# Minibinder variants against the phosphocarrier protein HPr

The target was the phosphocarrier protein HPr from Mollicutes.

Target sequence: MAKFSAIITDKVGLHARPASVLAKEASKFSSNITIIANEKQGNLKSIMNVMAMAIKTGTEITIQADGNDADQAIQAIKQTMIDTALIQG

Starting binder: SVRELAELEIDGYVVEIVRDEEPDAVAVLVYPVAEPDRPHNEEVLFFEPAKTEEEALEKAKEFIRRRQ

Predicted starting complex, target first:
């Protein structure tokens, strides 16, 4: 299991565009990948799960991965969030 | 997991249709086409689930038509 936490700094929050990008990236990995925020959790590989969480700017999120490629998944997802300016690098 | 089913350009908008596999659902995103000489972080103007790719496309077209 691997994880990281960060604060959403995108002024619109985790809206549908970055949610789509993250879900596509997460879907490349075999690990189970969960996003946790505001006492809710969802499957990061599902744009519908992520959108239902309504994650806003300033929210601390935690991404957890469990599986054979968990470390690679976490590294890739963190970099994707930085590259799309969803979180600060 | 999510897969892209289609990406179309209609009247200055990108229509992106994707499929979630768990839950098994289709969703449609509509956002403006980025200008060629600008990087973009285009905010999605329309996001809705749909039962089929065809329904998703119809929802997107109706949204776009109403903005004209």
């Amino acid at each position: 299991m691997a994880k990281f936490s960060a604060i959403i700094t995108d002024k619109v929050g985790l809206h549908a565009r970055p949610a789509s990008v993250l879900a596509k990236e997460a879907s490349k990995f075999s690990s189970n990948i969960t996003i946790i925020a505001n006492e809710k959790q969802g499957n990061l590989k599902s744009i519908m799960n992520v959108m239902a969480m309504a994650i806003k700017t300033g929210t601390e999120i935690t991404i957890q991965a469990d599986g054979n490629d968990a470390d690679q998944a976490i590294q890739a997802i963190k970099q994707t969030m930085i590259d799309t300016a969803l979180i600060q690098g | 997991s999510v897969r892209e089913l289609a990406e179309l350009e209609i009247d200055g908008y990108v229509v992106e249709i994707v499929r979630d596999e768990e839950p098994d659902a289709v969703a449609v995103l509509v956002y403006p086409v980025a200008e060629p000489d600008r990087p973009h972080n285009e905010e999605v103007l329309f996001f809705e689930p749909a039962k089929t790719e065809e329904e998703a496309l119809e929802k997107a077209k109706e949204f776009i038509r109403r903005r004209q």

All structures and outcomes here were computed, so they reflect predictions rather than measured affinities.

## Around HPr Ile47 and Met48

The Pro49Trp mutant preserved predicted binding to HPr. Pro49, on the binder's fourth strand, lay against target Met48, and the larger tryptophan reached target Ile47 as well. Binder Val2 also gained contact with Ile47, but binder Leu29 lost it, and binder Phe47 came away from Met48. The indole may have redistributed hydrophobic packing more than it added any. The starting design remained the parent.

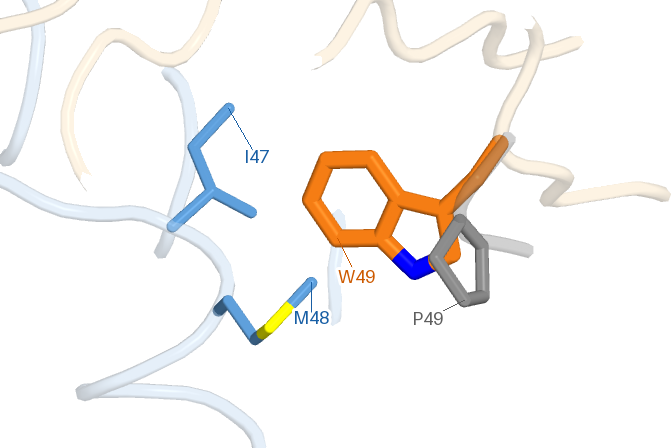
Pro49Trp beside HPr Ile47 and Met48, with the old side chain in gray, the new one in orange and target residues in blue. Each close-up shows one of several predicted models, with close polar atoms joined by dashes; only those that persist from model to model count as bonds in the text.

Pro49Ile seemed binding-neutral in the model. Isoleucine touched target Met48 just as proline had. Target Ile47 again exchanged binder Leu29 for Val2, and binder Phe47 lost target Met51. With three differently shaped nonpolar residues faring alike, position 49 appeared tolerant, and the parent was kept.

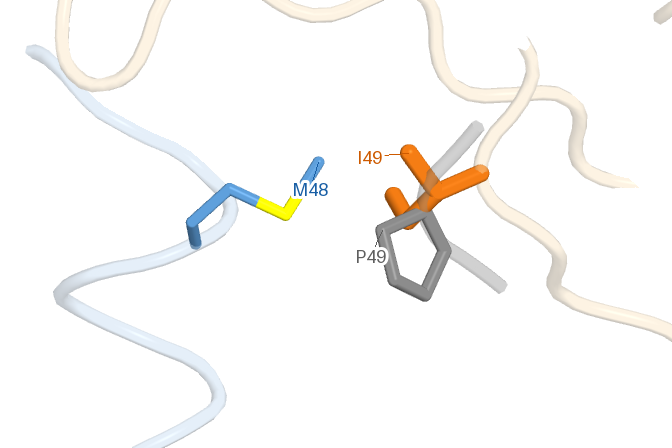
Pro49Ile beside HPr Met48.

Our calculations indicated that Pro23Ala favored complex formation with HPr. The proline, in a binder loop, had only grazed target Ser46 and Asn49. Alanine settled against target Met48, and its neighbor Glu22 gained packing with target Ser46, although binder Val2 lost target Lys24. Removing the proline ring may have freed the loop to fit this surface more closely. This variant became the parent.

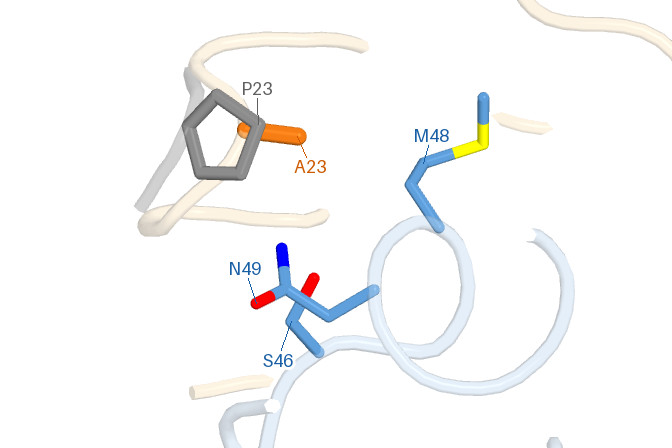
Pro23Ala with HPr Ser46, Met48 and Asn49.

With Ser1Ala + Glu22Arg + Phe47Leu, predicted binding suffered badly. Phe47, on the binder's fourth strand, had covered a nonpolar patch made of target Ala16, Ile47, Met48 and Met51, which leucine hardly reached. Arg22 still lay against target Asn43 and Ser46 but lacked the glutamate's hydrogen bond to Asn43. Ala1 kept a backbone hydrogen bond with target Lys45 while losing contact with target Ser27.

Uncovering the nonpolar patch was a plausible cause, since leucine lacks the reach and broad face of an aromatic ring, but none of these mutations was tested alone. None was carried forward.

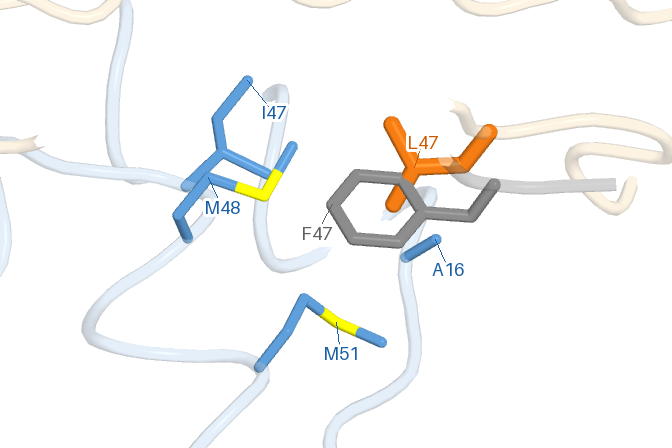
Phe47Leu with HPr Ala16, Ile47, Met48 and Met51.

## Between HPr Arg17, Lys24 and Ile47

The Pro36Arg mutant left modelled binding essentially intact. Pro36 sat in a binder loop with no lasting target contact. Arg36 formed a hydrogen bond to target Arg17, though through its backbone rather than its charged side chain, while binder Leu29 lost target Ile47. The exchange brought no evident benefit, and the parent was unchanged.

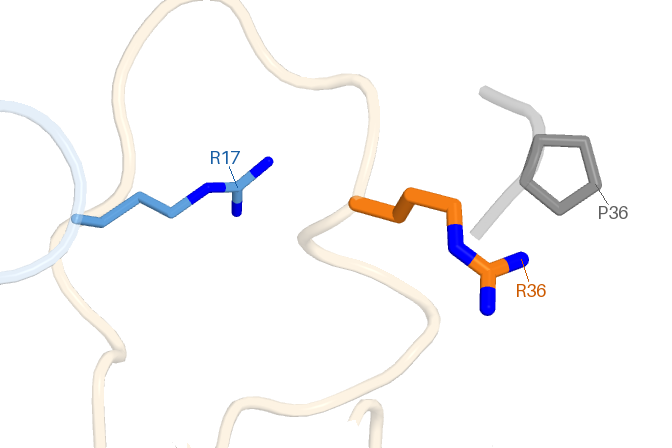
Pro36Arg near HPr Arg17, with the old binder superimposed on the new pose.

Leu29Pro seemed to hurt binding in the model. From the binder's third strand, Leu29 had bridged target Ala16 and Ile47, whereas proline made no persistent contact. Binder Val18 picked up Ile47, and binder Val2 and Glu4 packed against target Lys24, but Val2 lost its backbone hydrogen bond with target Lys45. Proline has a shorter reach and no amide hydrogen for strand pairing, so it may have disturbed both the packing and the sheet. Leu29 was retained.

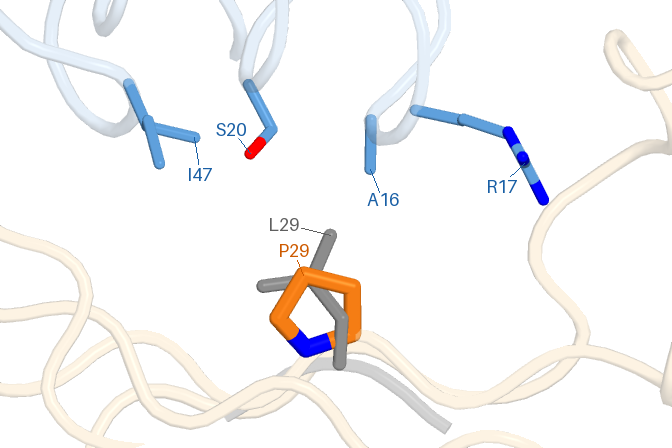
Leu29Pro with HPr Ala16, Arg17, Ser20 and Ile47.

The calculations indicated that Val18Leu favored formation of the complex. Valine, on the binder's second strand, had only brushed target Lys24 and Ile47. Leucine, one carbon longer, rested against Ile47, and binder Val2 regained Lys24.

Several polar contacts disappeared: the backbone bond from binder Ser1 to target Lys45, the salt bridge from binder Glu4 to target Lys24, and the hydrogen bond from binder Glu16 to target Ser20. Closer nonpolar packing apparently outweighed them. Val18Leu joined Pro23Ala in the parent.

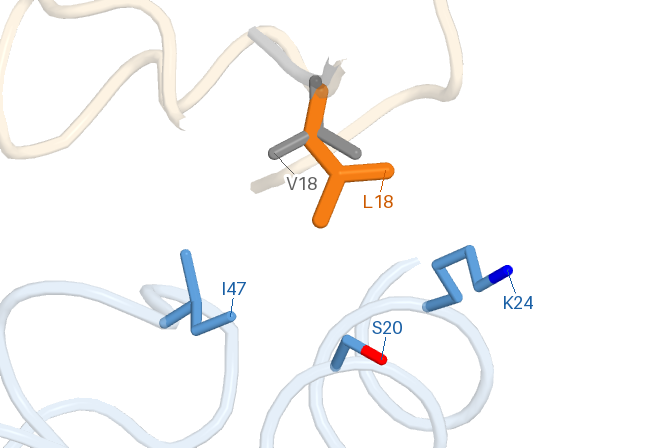
Val18Leu with HPr Ser20, Lys24 and Ile47.

## The binder's loops and third strand

As for Pro36Arg on this new parent, predicted binding was about the same. The backbone hydrogen bond to target Arg17 appeared again, binder Glu35 made a similar one, and binder His40 met target Thr84 and Ala85. The contacts did not explain why these additions brought no gain. The variant was not adopted.

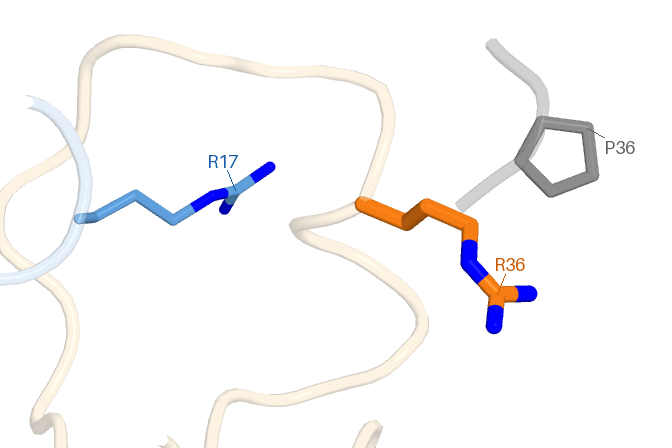
Pro36Arg and HPr Arg17, with the old binder overlaid on the new pose.

The Val33Glu + His40Pro + Lys51Arg mutant preserved computed binding. All three positions lay in binder loops, and none held a stable contact with HPr before or after mutation. That probably explained why even a new charge and a new proline were tolerated. The parent stayed as it was.

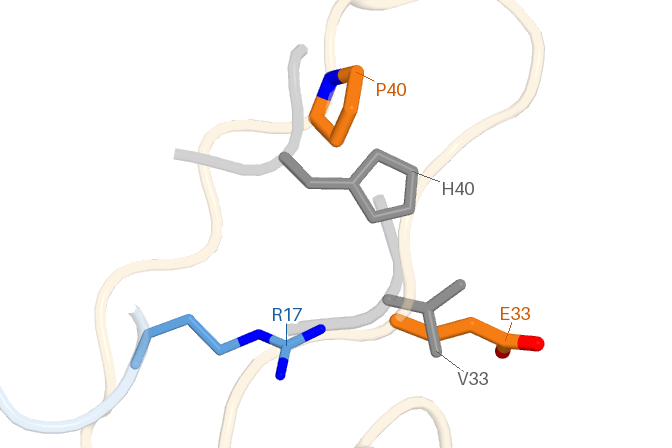
His40Pro and Val33Glu with HPr Arg17.

Glu22Gln + Leu29Lys + Val44Leu seemed to hurt predicted binding severely. The binder could no longer be placed reliably on HPr, so there were no new contacts to interpret. In the parent, Glu22 had hydrogen-bonded to target Asn43, Leu29 had covered target Ala16 and Ile47, and Val44 had rested on target Ala16 and Arg17. A charged lysine on that nonpolar surface, close to an arginine, could be costly, though the other mutations may have contributed. The variant was dropped.

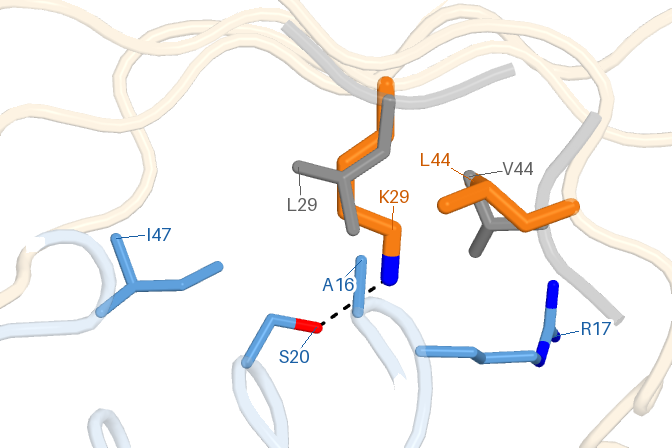
Leu29Lys and Val44Leu with HPr Ala16, Arg17, Ser20 and Ile47.

Our calculations indicated that Glu35Ala was neutral toward complex formation. Neither residue at this binder loop position engaged HPr consistently, suggesting that the carboxylate had contributed little. The parent kept Glu35.

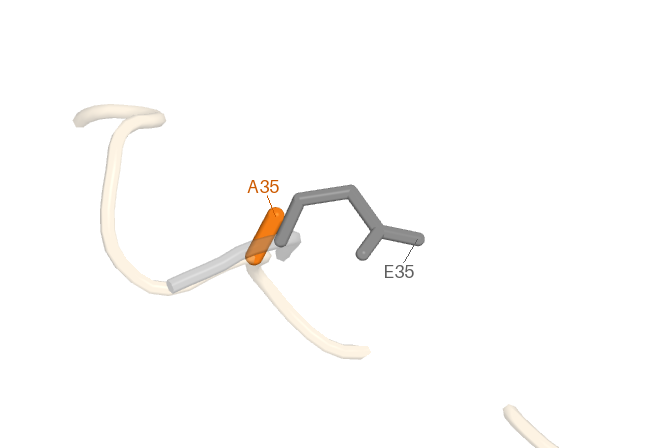
Glu35Ala, with no HPr residue near enough to be drawn.

In the case of Ala25Leu, modelled binding was largely unaffected. Alanine, on the binder's third strand, had made no regular contact, while leucine reached target Met48. Binder Pro49 lost its contact with the same methionine, so one nonpolar partner may simply have replaced another. The parent was not updated.

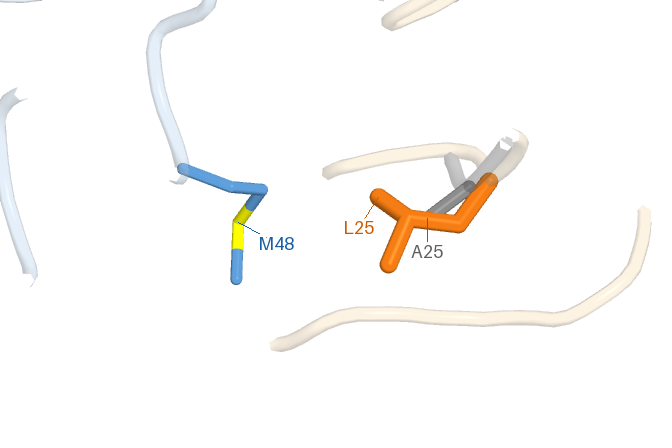
Ala25Leu beside HPr Met48.

## Polar contacts across the HPr face

The Ser1Asp + Glu16Tyr + Glu43Arg mutant showed greatly diminished predicted binding. Glu16, on the binder's second strand, had formed a salt bridge with target Lys24. Tyrosine instead lay across target Ala16, Arg17 and Ser20 and hydrogen-bonded to Ser20. Asp1 made a backbone hydrogen bond to target Ser27, while binder Val2 lost its backbone bonds to target Ser27 and Lys45 and its packing against Lys24. Arg43 gave up a faint contact with target His15.

New contacts, including a salt bridge from binder Glu7 to target Arg17, apparently did not make up for the looser hold around Lys24 and Lys45. No single mutation could be blamed, and all were discarded.

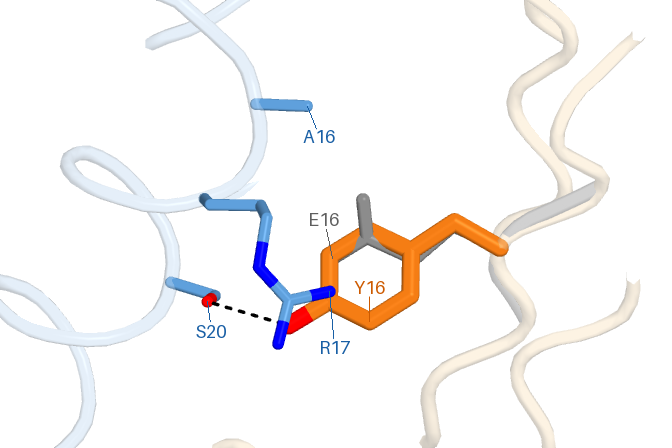
Glu16Tyr with HPr Ala16, Arg17 and Ser20, with the old binder superimposed on the new pose.

Glu22Gln + Ala23Leu + Glu42Trp seemed to hurt binding sharply in the model. Yet the contacts of these binder loop residues changed little. Gln22 kept the hydrogen bond to target Asn43, Leu23 stayed on target Met48, and Trp42 leaned on target Arg17, which glutamate had only skimmed. Binder Val2 moved from target Lys24 to Ile47. These contacts did not account for so large a loss. Removing two negative charges or crowding position 23 remained untested explanations, and the parent was retained.

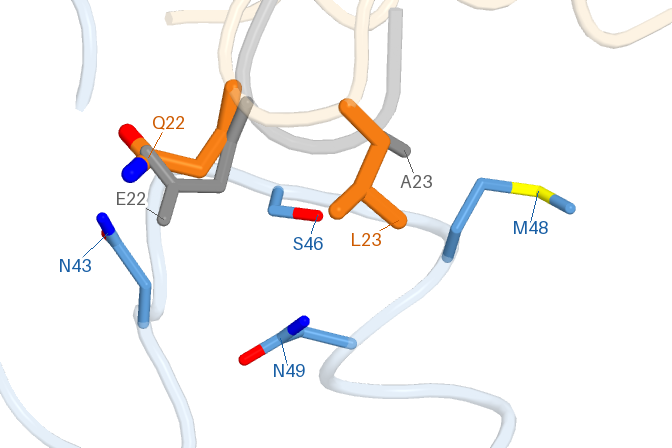
Glu22Gln and Ala23Leu with HPr Asn43, Ser46, Met48 and Asn49.

The calculations indicated that Asp20Thr + Leu29Gln + Glu43Trp strongly disfavored complex formation. Asp20, on the binder's second strand, had hydrogen-bonded to target Ser46 and to the backbone of Ile47 and Met48. A carboxylate suits such a site, where amide groups lie exposed at the start of a helix. Threonine touched Ile47 and Met48 but made none of those bonds.

The binder also shifted on HPr. Gln29 left Ile47 for target His15 and Met51 and bonded to the backbone of target Ala16, while Trp43 reached target Lys11, Val12 and Thr57. Binder Val2 lost target Ala23, Lys24 and Ser27. Losing the aspartate, making position 29 polar or adding the bulky tryptophan could each have encouraged the shift. The variant was set aside.

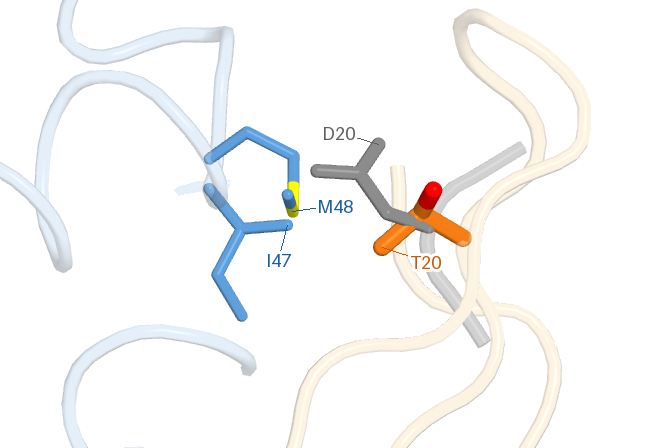
Asp20Thr with HPr Ile47 and Met48, with the old binder overlaid on the new pose.

## Along the HPr helix from Ala16 to Ser27

With Tyr31Phe, predicted binding was essentially unaffected. Either ring, on the binder's third strand, lay against target Arg17, and binder Glu4 recovered its salt bridge with target Lys24 in the mutant. The hydroxyl therefore appeared dispensable in this parent, which kept Tyr31.

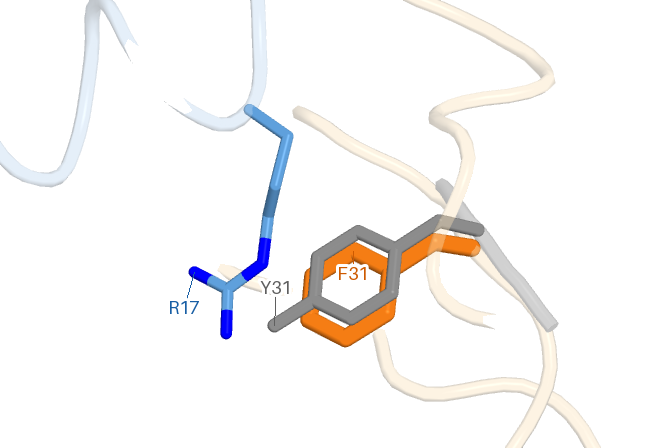
Tyr31Phe beside HPr Arg17.

The Val2Leu + Ala25Leu + Pro36Arg mutant showed enhanced predicted binding. Val2, on the binder's first strand, had touched target Ala23 and Lys24. Leucine kept those contacts and the backbone hydrogen bonds to target Ser27 and Lys45, and extended to target Ser20 and Ile47. Leu25 met target Met48, the backbones of binder Arg36 and Glu35 bonded to target Arg17, and binder Glu22 gained packing against target Asn43.

Ala25Leu and Pro36Arg had each been neutral on this same parent, which pointed toward the longer reach of Leu2. However, Val2Leu was never tested alone, and a joint effect remained possible. All three mutations entered the parent.

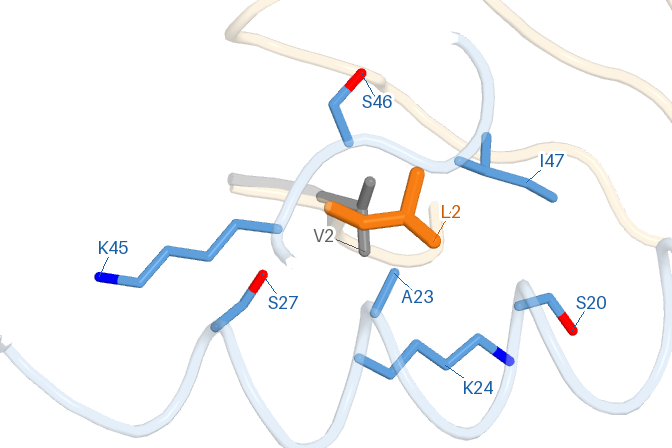
Val2Leu with HPr Ser20, Ala23, Lys24, Ser27, Lys45, Ser46 and Ile47.

His40Leu seemed binding-neutral in the model. The histidine, in a binder loop, had made only glancing contact with target His15, Thr84 and Ala85, whereas leucine sat against target Arg17, Val21 and Thr84. Extra packing at this site appeared to matter little, and the parent kept His40.

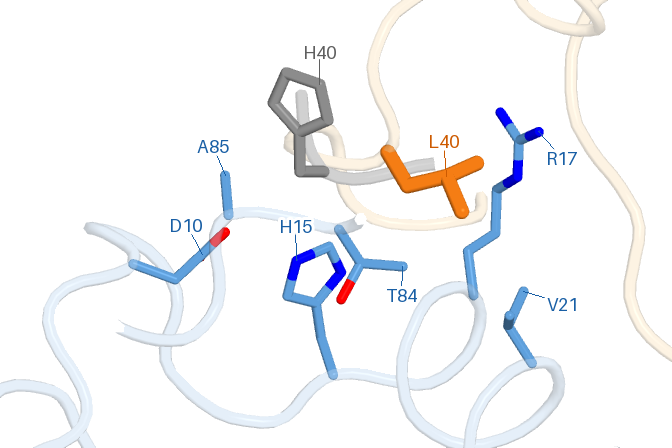
His40Leu with HPr Asp10, His15, Arg17, Val21, Thr84 and Ala85.

## The whole interface

The best design carried Val2Leu + Val18Leu + Pro23Ala + Ala25Leu + Pro36Arg. Its predicted binding was far better than that of the start, and its interface was modelled with confidence.

Final binder: SLRELAELEIDGYVVEILRDEEADLVAVLVYPVAERDRPHNEEVLFFEPAKTEEEALEKAKEFIRRRQ

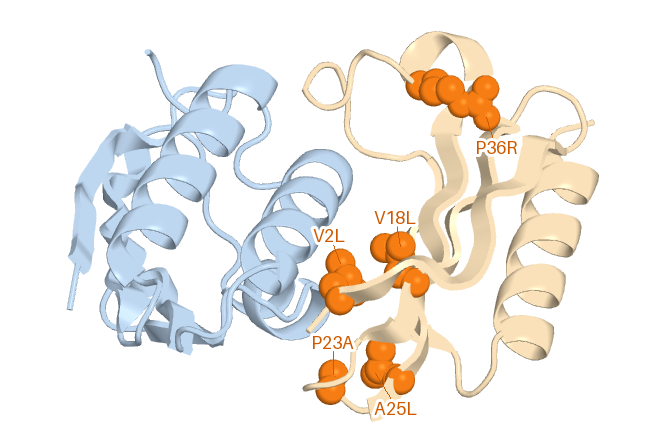
The final complex, with HPr in pale blue, the binder in pale orange and the side chains that differ from the start as orange spheres.

The predictions favored a binder sheet that covered HPr Ala16, Ile47, Met48 and Met51 with nonpolar side chains of sufficient reach. On the binder, that meant phenylalanine at position 47 and leucine at 29. Leucine was also preferred to valine at 18, although its contact with target Ile47 was not evident in the final model. Leucine at 2, as part of a combination, spanned two HPr helices, and alanine was preferred to proline at loop position 23.

Around this core, the favored designs kept binder Asp20 at the helix start beside target Ser46, binder Glu22 at target Asn43, and binder Glu16 opposite target Lys24. They also kept an aromatic ring at position 31 against target Arg17, and the backbone bonds from position 2 to target Ser27 and Lys45. The evidence for the three acidic residues and for Phe47 came only from contacts and combined mutations.

Single changes at binder positions 25, 35, 36, 40 and 49 made little predicted difference, even when they added contacts. The predictions argued against proline at 29, and against combinations that made position 29 polar or charged, shrank Phe47, or replaced the acidic side chains at 16, 20 or 22.